Side-chain swaps in a minibinder against a DUF427 domain-containing protein

The target is a DUF427 domain-containing protein, with the sequence: MTTPASHPKTTGTSGGHRVDVERGAQHVTVTIDGRVVAESTRPLLVHETGLPVRYYLPPEDVDLTLFEPTDTHTICPFKGEAAYWTYRGQAGEGAEPRPDVVWAYPQPIEKVSEIKDHLSFYDEVAKIDVAE

The starting binder has the sequence: QENIDLKDIKRIFKELAKIVKRKKKKNPNDKKIKEVEKLIDKLEKKLNEGGSDESSLEEMIELLIEILQKAGIFHFR

Predicted structure:
């Protein structure tokens, strides 16, 4: 076994970790492999200690037919259990799968309940364009 | 300062235990899962002691994060 699981320990999480949810009006466009997979003018902006701002989009603004839910589950102590989707593209297209590129919190903790079912994208795979 | 409270920790602990139990069924002799289970027992004991002062919550959160990291399921994105 040569691939250890490694996730950074979050410094200061017990005494000062914040997750603030802001309703935005930015025009957010998400592109994977040259295809627009999501477009929204009602993103949630999640401001979290130690992270850049994350855009969470309503599921209605995401073309979920391009994705397949996966059995990957992780946990953020400050938001809850995350569920994941893999990008598959259109049927018959033969696109290379992009595993676990989308996540959401189906049952977030009460303090961040607003983010329920909103989708966020892994920005190393998805191109996220934001216009004011 | 929007720290999580004891209720949140107990809820997260319940979800964590389900995921680790599933992982154990798939790989019952995994030494890493056995180490994670020992840490889970330690956190459960602290939760049953019921301390809710800031120091006790901080210890629980730190242990919870350690468990999530060792189990490979910590989400920080």
């Amino acid at each position: 076994m040569t691939t250890p699981a490694s996730h950074p320990k979050t410094t200061g999480t017990s005494g000062g970790h914040r997750v603030d949810v802001e309703r935005g009006a930015q025009h957010v466009t998400v592109t994977i492999d040259g295809r627009v997979v999501a477009e929204s003018t009602r993103p949630l902006l999640v401001h979290e200690t130690g992270l850049p701002v994350r855009y969470y989009l309503p599921p209605e603004d995401v073309d979920l037919t391009l994705f397949e839910p996966t059995d990957t589950h992780t946990i953020c102590p400050f938001k809850g259990e995350a569920a994941y989707w893999t990008y598959r593209g259109q049927a018959g297209e033969g696109a290379e799968p992009r595993p676990d590129v989308v996540w959401a919190y189906p049952q977030p903790i009460e303090k961040v309940s607003e983010i329920k079912d909103h989708l966020s994208f892994y920005d190393e795979v998805a191109k996220i364009d934001v216009a004011e | 300062q929007e720290n999580i409270d004891l209720k949140d920790i107990k809820r997260i602990f319940k979800e964590l235990a389900k995921i680790v139990k599933r992982k154990k069924k798939k790989n019952p002799n995994d030494k890493k899962i056995k180490e994670v289970e020992k840490l889970i027992d330690k956190l459960e004991k602290k939760l049953n002691e019921g301390g809710s002062d800031e120091s006790s919550l901080e210890e629980m959160i730190e242990l919870l994060i350690e468990i999530l990291q060792k189990a490979g399921i910590f989400h920080f994105r």

The structures and binding changes all come from a computational model that judges predicted interfaces, not from measurement.

In the first mutant, D5E+I65S+F76N, predicted binding is weaker than at the start. Binder F76 lies against target P8, G50 and L51, whereas the smaller, polar asparagine only grazes L51. The salt bridges from binder positions 5 and 8 to target K111 also disappear. Either loss could account for the result.

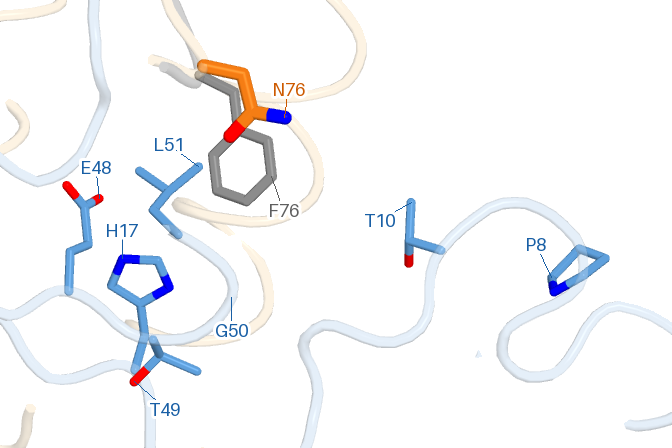
F76N near target P8, G50 and L51, with the old side chain gray, the new one orange and target residues blue. The close-ups each come from a single predicted structure, whose polar contacts are dashed; only those that persist from model to model count as bonds in the text.

With L16F+K32I+E58T, again made from the start, computed binding goes down sharply. The contacts do not explain this: before and after, binder position 16 skims target I75, position 58 skims target S14, and position 32 has no lasting partner.

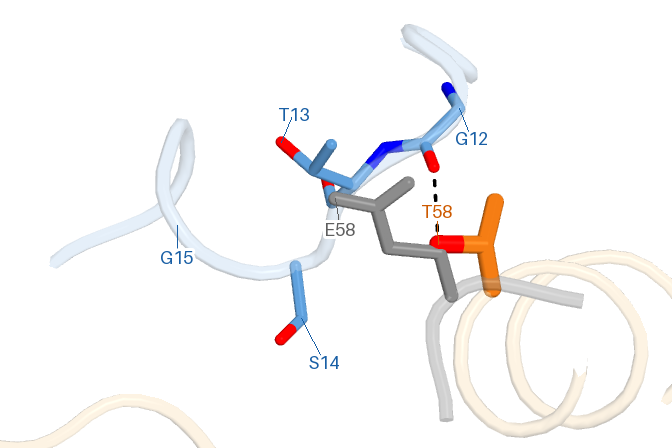
E58T beside target G12, T13, S14 and G15.

E2F+K18R+F76Y is predicted to stabilize the complex and becomes the running best. Binder Y76 keeps a ring against target P8 and L51, extends to S6 and H7, and hydrogen-bonds to the T49 backbone. Binder R18 forms a salt bridge with target E81, where the lysine had no stable contact. Both gains plausibly help, while binder F2 has no settled partner here.

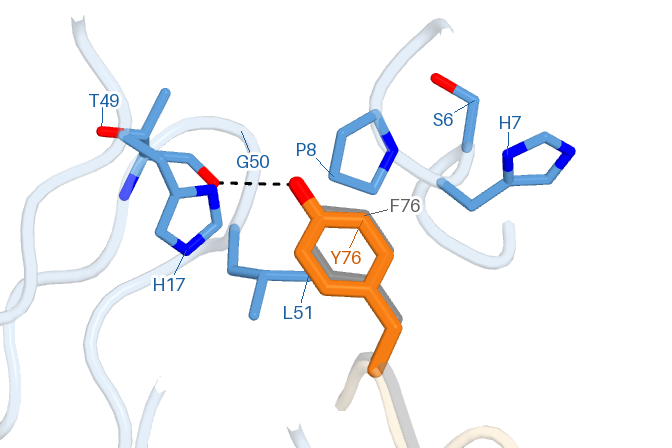
F76Y among target S6, H7, P8, T49 and L51.

Predicted binding is reduced by I4L+S55A+R77N. Binder L4 keeps target F78 but loses I109, and packing elsewhere on target V19, P77 and F78 thins. Binder N77 adds hydrogen bonds to target R54, K79, Y105 and Y122, and position 55 stays off the interface. The lost packing may outweigh the new bonds.

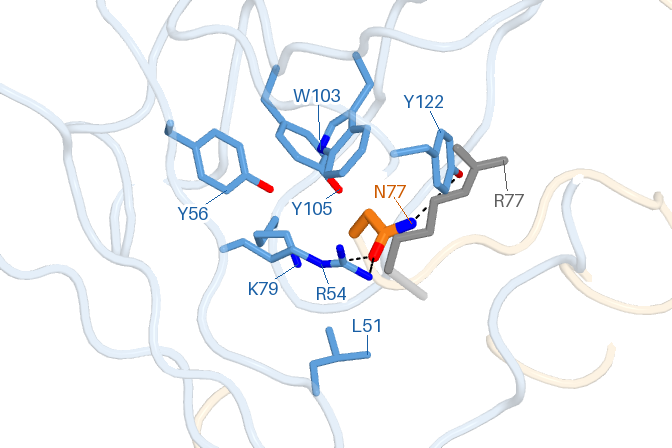
R77N with target R54, K79, W103, Y105 and Y122.

For F74L+H75K+R77N, predicted binding is stronger, and all three swaps are carried forward. Like the arginine, binder N77 rests on target W103 and Y122, but it also hydrogen-bonds to K79, Y84, Y105 and Y122. Binder K75 gives up the histidine's contacts with target W103 and Y105 and pairs its backbone with target C76 as well as I75. Binder L74 retains target P77. Since R77N also appears in the previous mutant, its value cannot be separated from its companions.

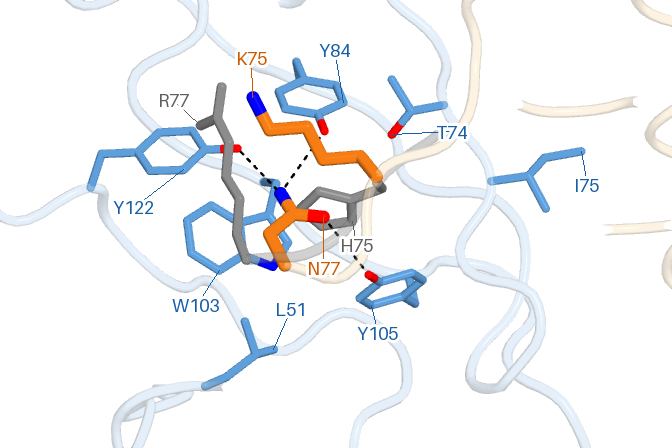
R77N and H75K with target T74, I75, Y84, W103, Y105 and Y122.

L68F+K75E is predicted to destabilize the complex greatly. Binder F68 covers target I75 and P77 as leucine does, but E75 loses the backbone bond to target C76, and binder N77 loses its backbone bond to target Y105. A bulkier ring, a reversed charge or both may unsettle the binder's tail.

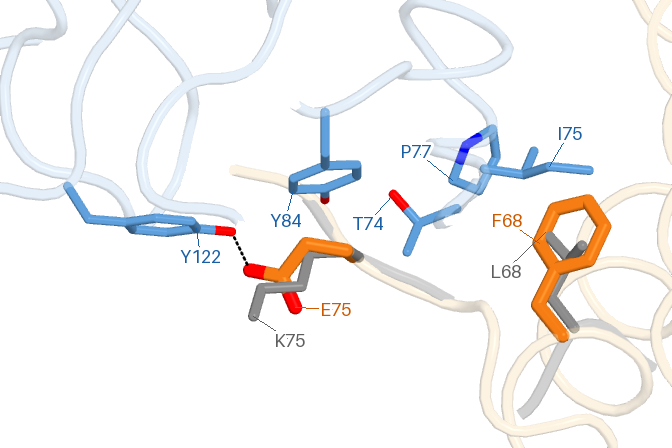
K75E and L68F near target T74, I75 and P77.

R11Y+L68R leaves predicted binding much weaker than that of the running best. Binder Y11 keeps a hydrogen bond to the target Q107 backbone but not to P108. Binder R68 leaves target I75 and forms a salt bridge with E48, the binder shifts, and its I73 no longer pairs with the target I75 backbone. A charge in this nonpolar patch probably costs more than the bridge returns.

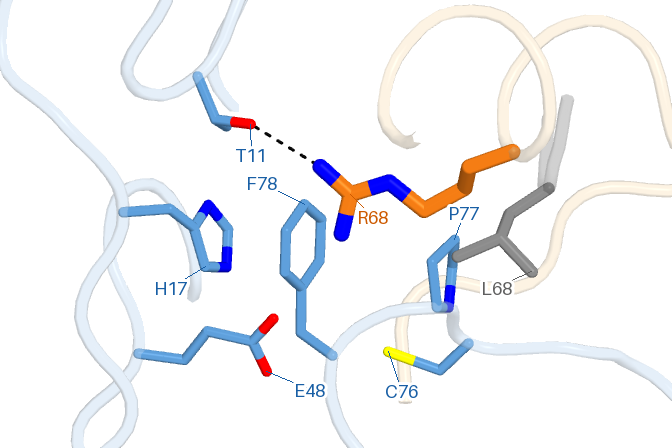
L68R near target E48, P77 and F78, with the old binder laid onto the new pose.

After I19V+L68A, predicted binding is essentially unchanged, so the running best stands. Both shorter side chains draw back from target I75, while binder L16 comes to rest on it and V19 meets target H73 and E81. This repacking may offset the lost bulk.

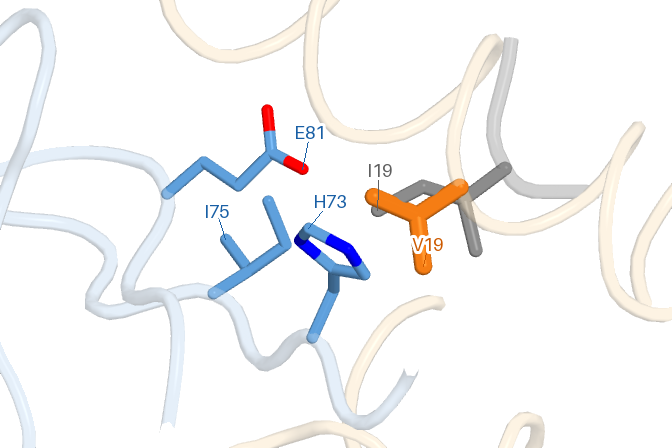
I19V beside target H73, I75 and E81.

Computed binding goes down with I61E+L68A. Binder I61 sits against target F78, whereas glutamate finds no steady partner. The salt bridges to target K111 and the backbone bond to target C76 also go. Because L68A is tolerated alongside I19V, the charge at position 61 is the likelier cause.

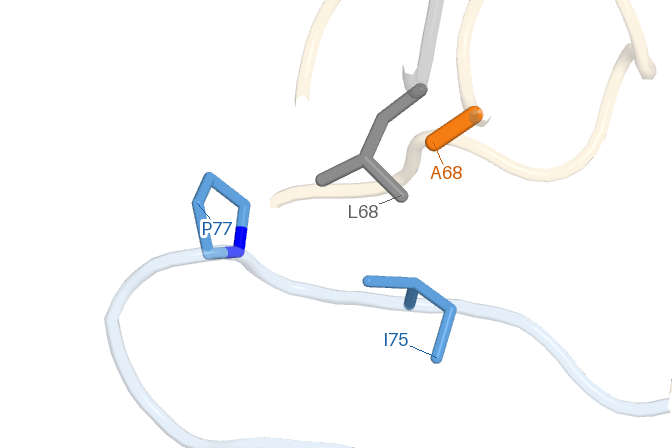
L68A beside target I75 and P77.

R11T+N77A leaves computed binding about level and is not kept. Binder T11 gives up the arginine's bonds to the target Q107 and P108 backbone. Binder A77 cannot make side-chain hydrogen bonds, yet it still touches target W103, and its backbone bonds to Y56, K79 and Y105. The main chain may therefore supply much of the terminal residue's grip.

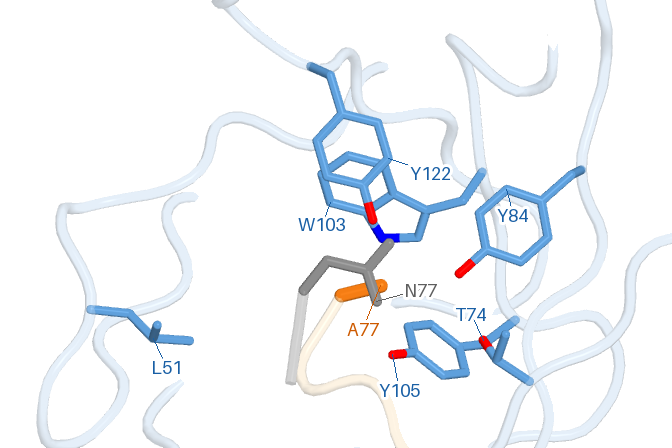
N77A among target Y84, W103, Y105 and Y122.

The mutant F2Q+I73V is predicted neither to stabilize nor to destabilize the complex appreciably. In the running best, binder F2 now lies on target S14 and F78, while glutamine only brushes the surface. Binder V73 loses packing on target I75 but preserves the backbone pairing, which may be the more important contact.

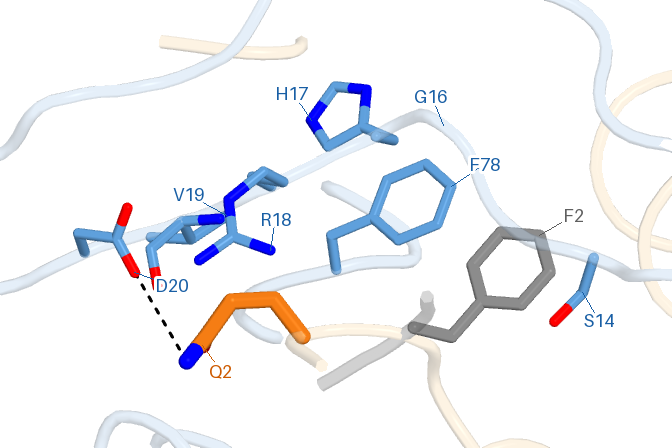
F2Q near target S14, H17, R18, V19 and F78.

With R11H+I61L, computed binding goes up, and this mutant becomes the running best. Binder H11 keeps the bond to the target Q107 backbone, loses that to P108, and settles against I109. Binder L61 remains on target F78. Elsewhere, the binder N3 backbone bonds to target K111, and binder E15 meets target G80 and E81. A closer overall fit may explain the gain, though neither swap is isolated.

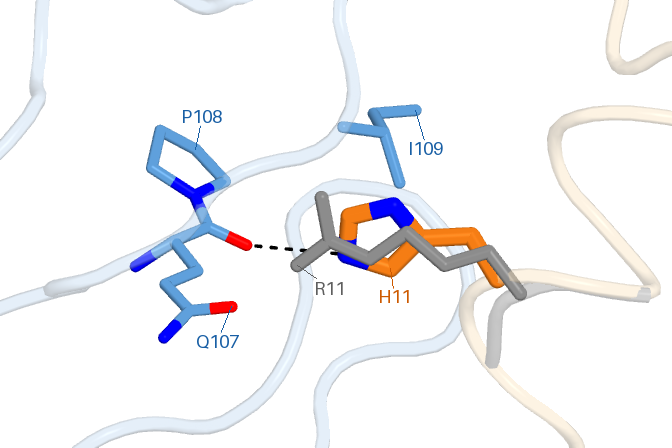
R11H beside target Q107, P108 and I109.

F2M+I12V+K75N makes little difference to predicted binding and is not retained. Binder M2 touches target S14 in place of V19, F78, K111 and V112, and binder V12 keeps target P77 but loses G80 and I109. Binder N75 preserves the backbone pairing with target I75 and C76, suggesting that this position does not need a positive charge.

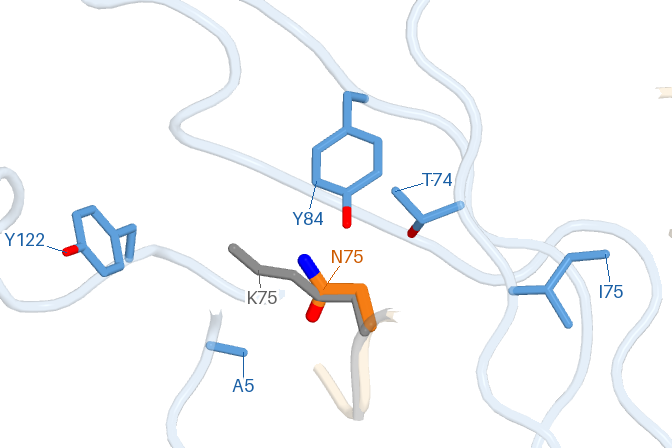
K75N near target T74, I75, Y84 and Y122.

Predicted binding is greatly reduced in L16H+I19W+N77D. Binder W19 loses the isoleucine's hold on target I75 and E81, and binder R22 replaces R18 in the bridge to E81. Binder D77 gains a salt bridge with target R54, while binder H16 still only skims target I75. The rings at positions 16 and 19 may fit poorly, although a cost from the aspartate cannot be excluded.

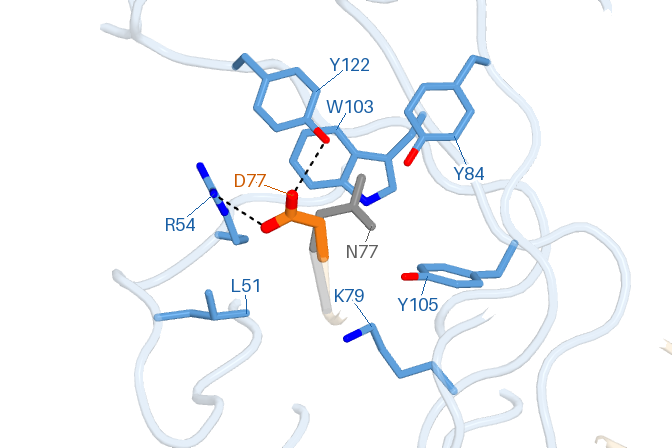
N77D with target R54, K79, W103, Y105 and Y122.

D8P+L74F is predicted to destabilize the complex. Binder D8 lies against target I109 and forms a salt bridge with K111, whereas proline only grazes I109 and may distort the first helix. Binder F2 also loses much of its packing. Position 74 stays on target P77 either way, which points toward the proline without isolating it.

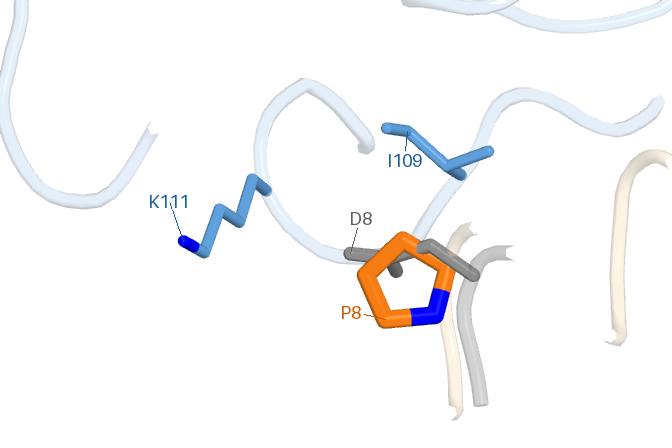
D8P beside target I109 and K111.

With K25A+E58N+L74V, computed binding holds roughly steady, and the running best is retained. Binder position 25 makes no lasting contact, N58 trades packing on target G12 for a light touch on S14, and V74 still reaches target P77. A small aliphatic side chain appears sufficient there.

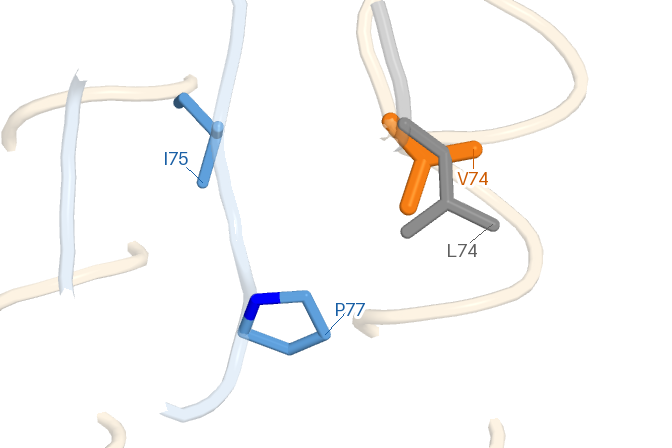
L74V beside target I75 and P77.

The best design overall carries E2F+R11H+K18R+I61L+F74L+H75K+F76Y+R77N, and its predicted binding is much stronger than at the start, with a confidently modelled interface. Its sequence is: QFNIDLKDIKHIFKELARIVKRKKKKNPNDKKIKEVEKLIDKLEKKLNEGGSDESSLEEMLELLIEILQKAGILKYN

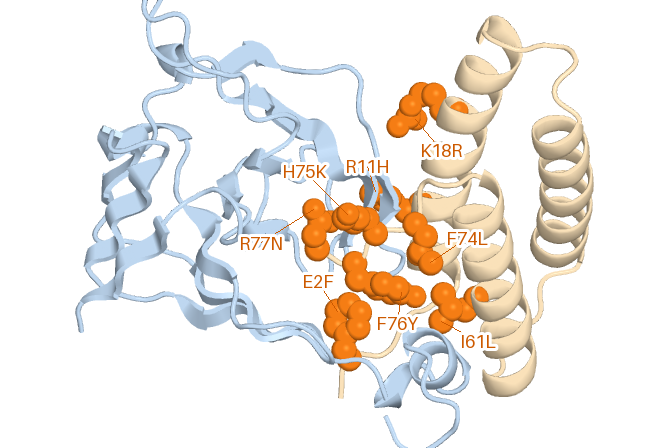
The whole final complex, with the target pale blue, the binder pale orange and side chains that differ from the start as orange spheres.

The predictions favor a binder that covers target I75, P77 and F78 with aliphatic side chains, here at binder positions 4, 12, 19, 61, 65, 68 and 74, and pairs the backbone of positions 73 and 75 with target I75 and C76. In the binder's tail they favor an aromatic residue at 76, where the final tyrosine lies on target H7, H17, P77 and F78, and a small neutral residue at 77 that rests on target W103 and bonds to K79 and Y105. Toward the binder's other end, the favored arrangement has acids at 5 and 8 facing target K111, histidine at 11 beside target Q107 and I109, and arginine at 18 facing target E81.

Shortening a nonpolar side chain often leaves predicted binding unchanged. Because every mutant combines swaps, the features to avoid are inferences: charge at binder position 61 or 68, rings at 16, 19 or 68, an acid at 75, proline at 8, loss of the ring at 76, and changes that break the backbone pairing or the salt bridges to target K111.